Acidic and basic side chains crowded around a small nonpolar patch at this site, so a binder had to cover greasy surface without burying charges unpaired. The site, mostly helical with adjoining loops, belonged to a nuclear transport factor 2 family protein from Nocardia, and the binder was a nanobody. All structures and effects on binding came from a prediction model's assessment of the interface, and none was measured.

Target: MGAENYKQLMQTVFAELAQGRPARLFEIMADDCRWTVIGTTPWSGHHAGRQAIDDFVEMVDRRFTGRITSTADRFIAEGEYVVVQFHGHATTTEGRPYNNTYCWVCRLIDGKLRQITEYADTQLAMTTLFSS

Starting nanobody: EVQLVESGGGLVQAGGSLRLSCAASGSYFFWFKNRWYRQAPGKQRELVASISLTVYKKYVDSVKGRFTISRDNAENTLYLQMNSLKPEDTAVYYCWDYDSNGGSHEYWGQGTQVTVSS

Numbering ran sequentially along each chain, without an antibody scheme. Every replacement was made in the nanobody, and each candidate was compared with the parent sequence, the best design up to that point.

For binding to the target, F29T, T54I and N101L together were predicted to be strongly detrimental. The model could not place this candidate reliably. In the parent, F29 had rested on target R21, P22 and R67, T54 had hydrogen-bonded to target R50 and D54, and N101 had touched target G66. No single replacement could be blamed.

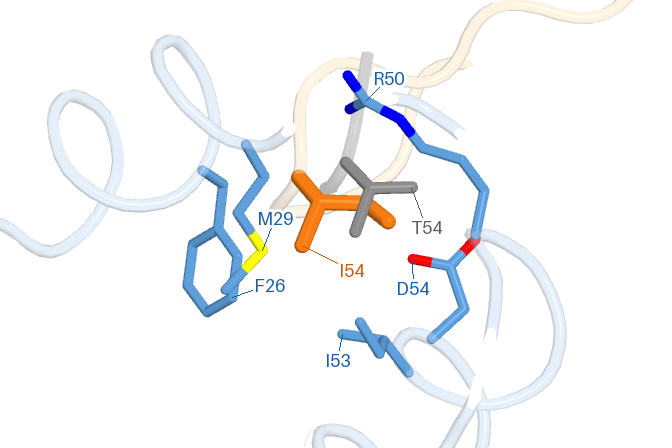
T54I near target F26, R50 and D54, with the old side chain gray, the new one orange and target residues blue. These views use one predicted model apiece and draw its polar contacts as dashes; the text goes by what most predictions agree on, which may be fewer bonds.

The model suggested that W31E, K33Y and Y56R greatly loosened binding, and it gave no dependable pose. The set put an acid where W31 had covered nonpolar target P22, A23 and F26, removed the K33 salt bridge to target E58, and placed a cation beside target R50. Any of these might have been costly.

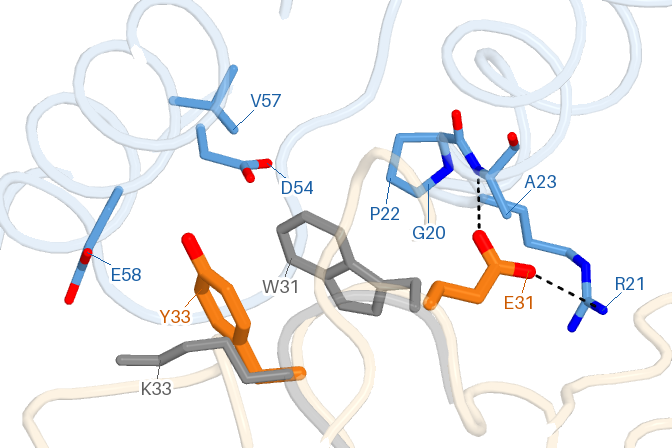
W31E and K33Y near target P22, A23 and E58.

The F29L, F32R and S52R candidate was predicted to bind more tightly than the parent sequence. In a shifted pose, R52 traded serine's hydrogen bond to target D54 for salt bridges with target E58 and D61. Neither L29 nor R32 held a steady contact, while binder Y28 settled against target R21 and P22. All three replacements were carried forward, their separate effects unknown.

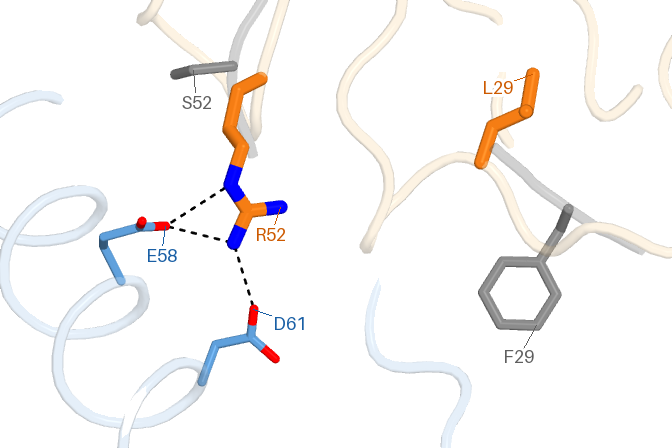
S52R and F29L with target E58 and D61, the old binder laid onto the new pose.

As far as modeled binding went, the reversion R52S was highly beneficial. Serine regained its hydrogen bond to target D54 and the pose moved again: binder Y28 let go, L29 lay against target R21 and R67, and the binder's S27 backbone bonded to target R67. A small side chain apparently allowed a fit worth more than arginine's salt bridges. This became the parent sequence, retaining F29L and F32R.

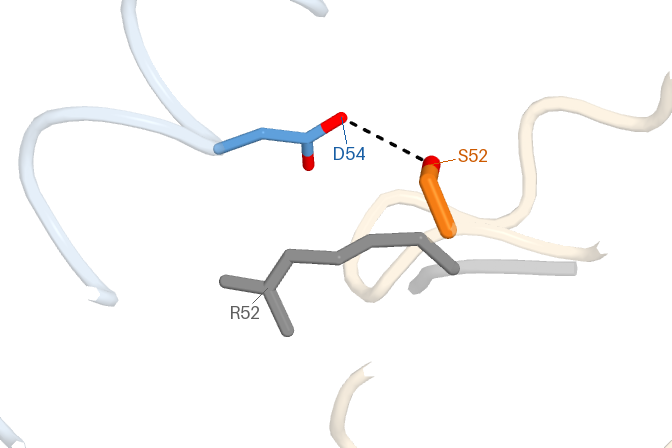
R52S with target D54, the old binder laid onto the new pose.

Relative to this parent, L29R, T54Q and Y98F greatly weakened predicted binding, leaving no trustworthy pose. Arginine replaced a leucine lying against target R21 and R67, glutamine lengthened the closely packed T54, and phenylalanine lacked the hydroxyl that Y98 offered target R62. Their costs could not be separated.

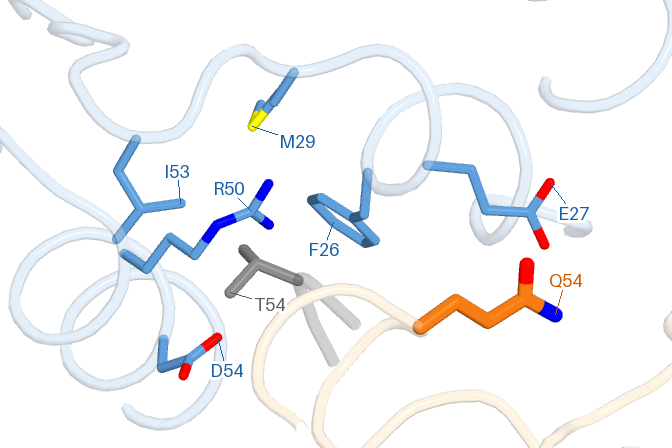
T54Q near target F26, R50 and D54, the variant laid onto the earlier pose.

The T54I candidate was expected to bind far less tightly than the parent sequence, and it could not be docked with confidence. In CDR2, T54 had nestled against target F26, R50, I53 and D54 while hydrogen-bonding to the aspartate. Isoleucine kept the branching but added bulk and lacked the hydroxyl, suggesting that this spot needed a small polar group.

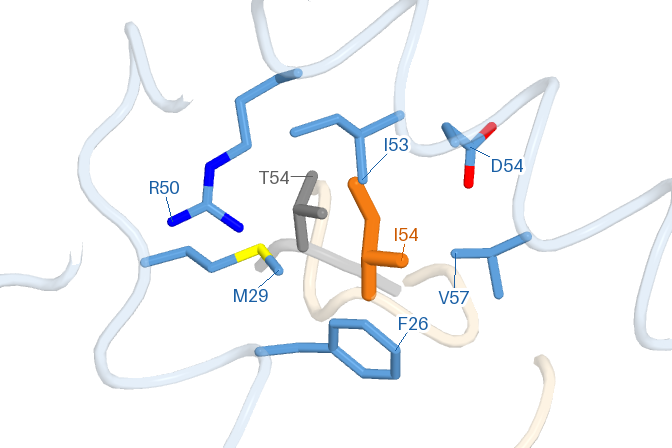
T54I near target F26, R50, I53 and D54.

In terms of computed binding, L29I, S100R and G102M were detrimental. R100 formed a salt bridge with target D61, but the backbone hydrogen bonds of S100 to target R62 and of G102 to target D61 and F64 disappeared. I29 only grazed target R67, and the pose shifted. The new ion pair seemingly did not repay these losses.

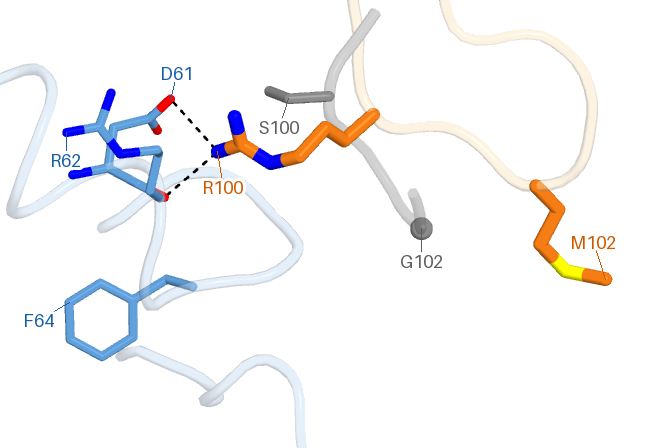
S100R and G102M with target D61, R62 and F64, the old binder laid onto the new pose.

The modeled complex indicated that L29M, Y56Q and Y98L loosened binding substantially. Q56 kept tyrosine's contact with target R50 and added hydrogen bonds to target Q51 and D54. However, M29 lost target R67, L98 lost target R62, and binder W31 left target V57 and D61, which together may have outweighed the gain.

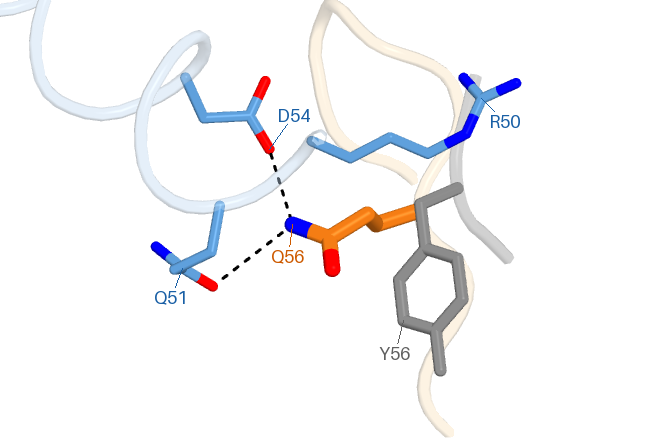
Y56Q with target R50, Q51 and D54.

With V55I, the nanobody was predicted to bind much less tightly than the parent sequence. Valine had leaned on target E27, and isoleucine also reached target F26. The pose shifted, pulling binder S27, L29 and W31 from target R67, R21 and P22, respectively. One extra methylene apparently sufficed to unseat CDR1.

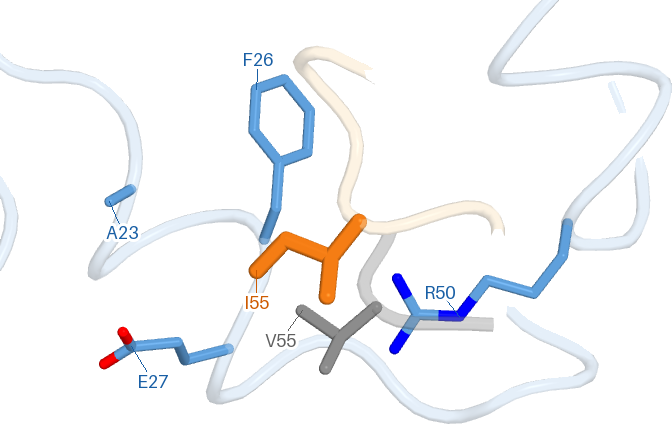
V55I with target F26 and E27.

For target binding, V55K was computed to be severely detrimental, and no credible pose emerged. Lysine might have paired with target E27, where valine had packed, but target R50 was also near. Together with the isoleucine result, this pointed to limited room at position 55.

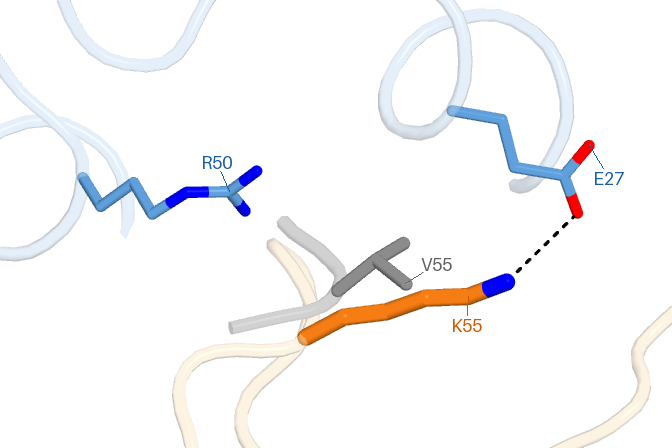
V55K near target E27 and R50.

According to the model, L29Q, N101F and G103E loosened binding considerably. N101 had hydrogen-bonded to target D61 and the backbone of target F64 and G66, a role that a phenyl ring could not fill. In the shifted pose, F101 merely brushed target R67, Q29 hardly reached target R21 and R67, and E103 found no partner. Losing the asparagine was a plausible but unisolated cause.

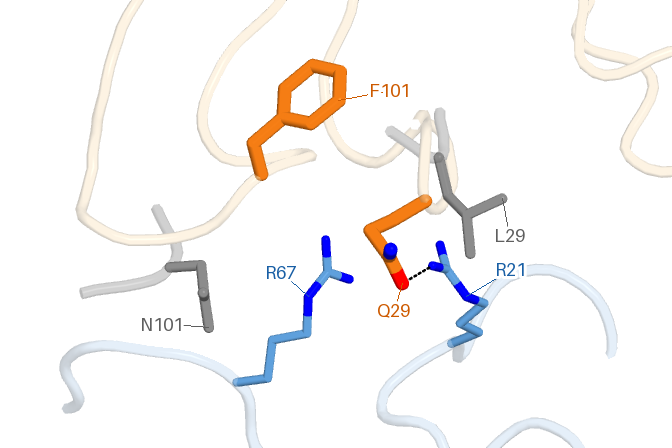
N101F and L29Q with target R21 and R67, the old binder laid onto the new pose.

The S100T candidate had far weaker predicted binding than the parent sequence. Threonine kept the hydrogen bond to target D61 but lost serine's backbone pairing with target R62, and binder S27, L29 and W31 also lost contacts. The added methyl probably hindered the close approach of CDR3.

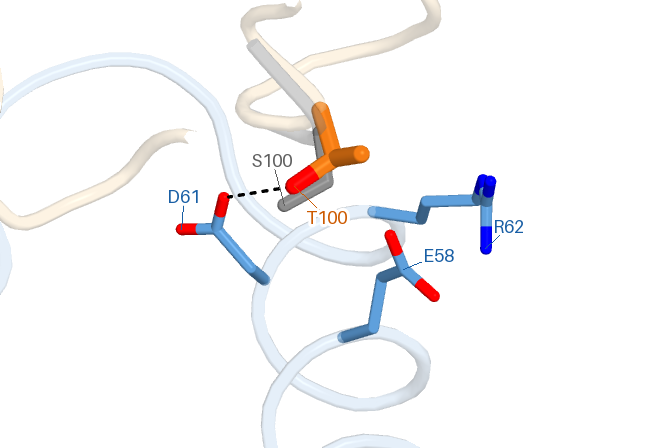
S100T with target E58, D61 and R62.

Where modeled binding was concerned, K33F was very harmful, and the placement became uncertain. Lysine had formed a salt bridge with target E58. A bulky, neutral ring could not replace it, suggesting that this acidic stretch of helix favored a cation.

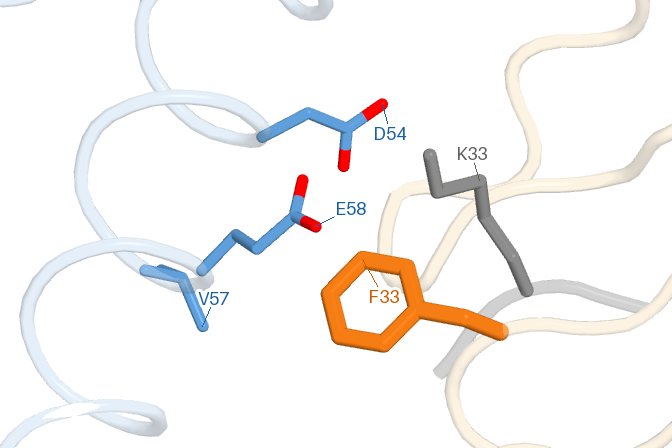
K33F near target D54, V57 and E58.

The prediction was that L53R, S100N and N101L sharply loosened binding. R53 gained a salt bridge with target D61 but gave up leucine's packing on target F26 and D54. N100 bonded to target F64 and T65 instead of D61 and R62, while L101 only lay against target G66. The pose shifted, possibly because CDR2 and CDR3 were both disturbed.

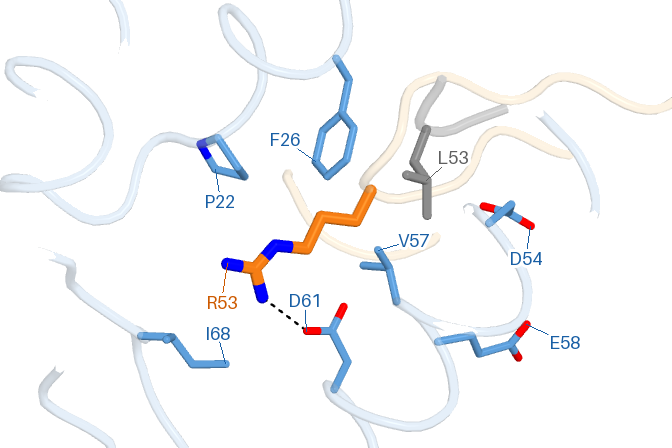
L53R with target P22, F26, V57 and D61.

The G102P candidate was modeled as binding much less tightly than the parent sequence. Glycine's backbone had hydrogen-bonded to that of target D61 and F64, whereas proline made no lasting contact and the pose moved. Proline lacks an amide hydrogen and restricts the backbone, either of which could explain the loss.

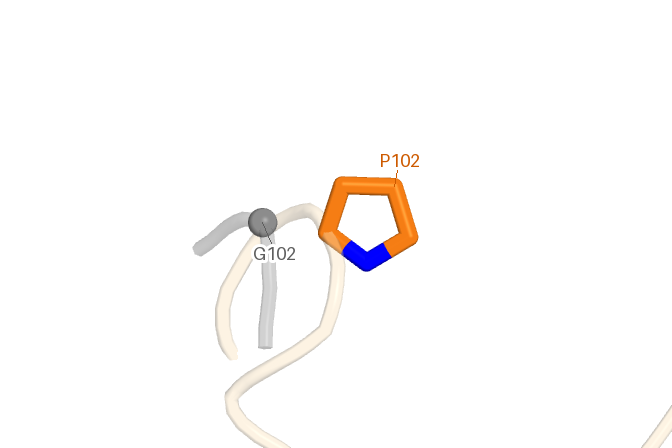
G102P, the old binder laid onto the new pose, with no target residue close enough to draw.

For predicted binding, S52Q was strongly detrimental. Glutamine lost the hydrogen bond to target D54 and only skimmed target D54 and E58. Binder Y28 again took over from L29 at target R21, as it had with arginine at position 52, supporting the inference that long side chains here displaced the binder.

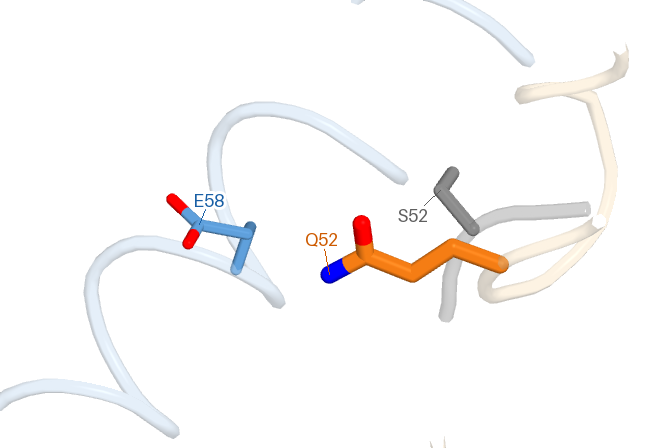
S52Q with target E58, the old binder laid onto the new pose.

The model suggested that L53G, T54W and N101R greatly loosened binding, and it found no convincing pose. Glycine removed leucine's cover over target F26 and V57, tryptophan brought bulk to threonine's close-fitting site, and arginine replaced the asparagine bonded to target D61, F64 and G66. Each could have contributed.

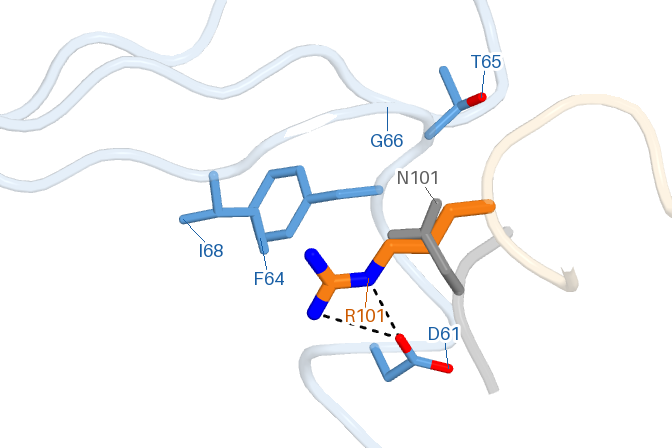
N101R near target D61, F64, T65 and G66.

The S104R candidate was expected to bind far less tightly than the parent sequence. Serine had scarcely reached target R62, whereas arginine packed against it and hydrogen-bonded to the backbone of target D61, R62 and F64. The pose shifted and binder S27 and L29 lost their hold on target R67, so the local gain seemed to come at CDR1's expense.

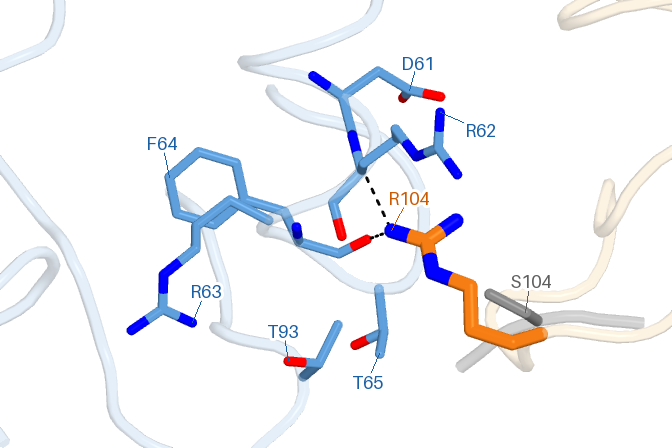
S104R with target D61, R62 and F64, the old binder laid onto the new pose.

The best design overall came from the R52S reversion and differed from the start only by F29L and F32R. It had a confidently modeled interface and much tighter predicted binding. L29 lay against target R21 and R67, and R32 formed a salt bridge with target D61, although neither replacement was tested alone.

Final nanobody: EVQLVESGGGLVQAGGSLRLSCAASGSYLFWRKNRWYRQAPGKQRELVASISLTVYKKYVDSVKGRFTISRDNAENTLYLQMNSLKPEDTAVYYCWDYDSNGGSHEYWGQGTQVTVSS

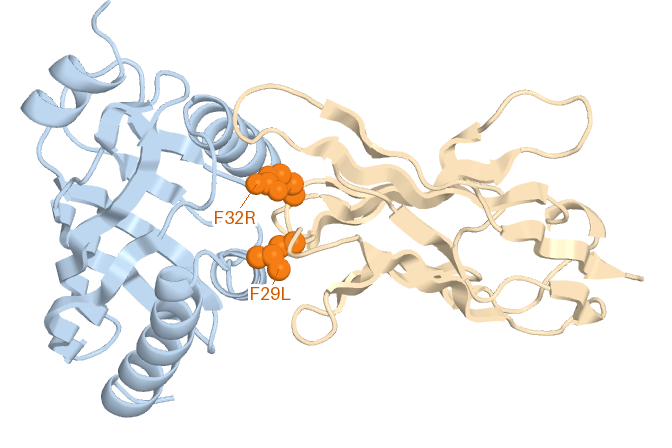
The whole final complex, with the target pale blue, the binder pale orange and side chains differing from the start as orange spheres.

The predictions favored a binder that covered the target's nonpolar patch around F26 and V57 with W31 and L53, rested L29 on the target's arginines, and met target D61 and E58 with the cations R32 and K33. In CDR2, they favored small hydroxyl side chains, S52 and T54, facing target D54, with nothing larger than valine at 55. In CDR3, they favored compact S100, N101 and G102, hydrogen-bonded along the target from D61 to G66. They disfavored removing the charge at binder position 33, proline at 102, and added bulk at 52, 54, 55, 100 or 104, even when the larger side chain made new contacts.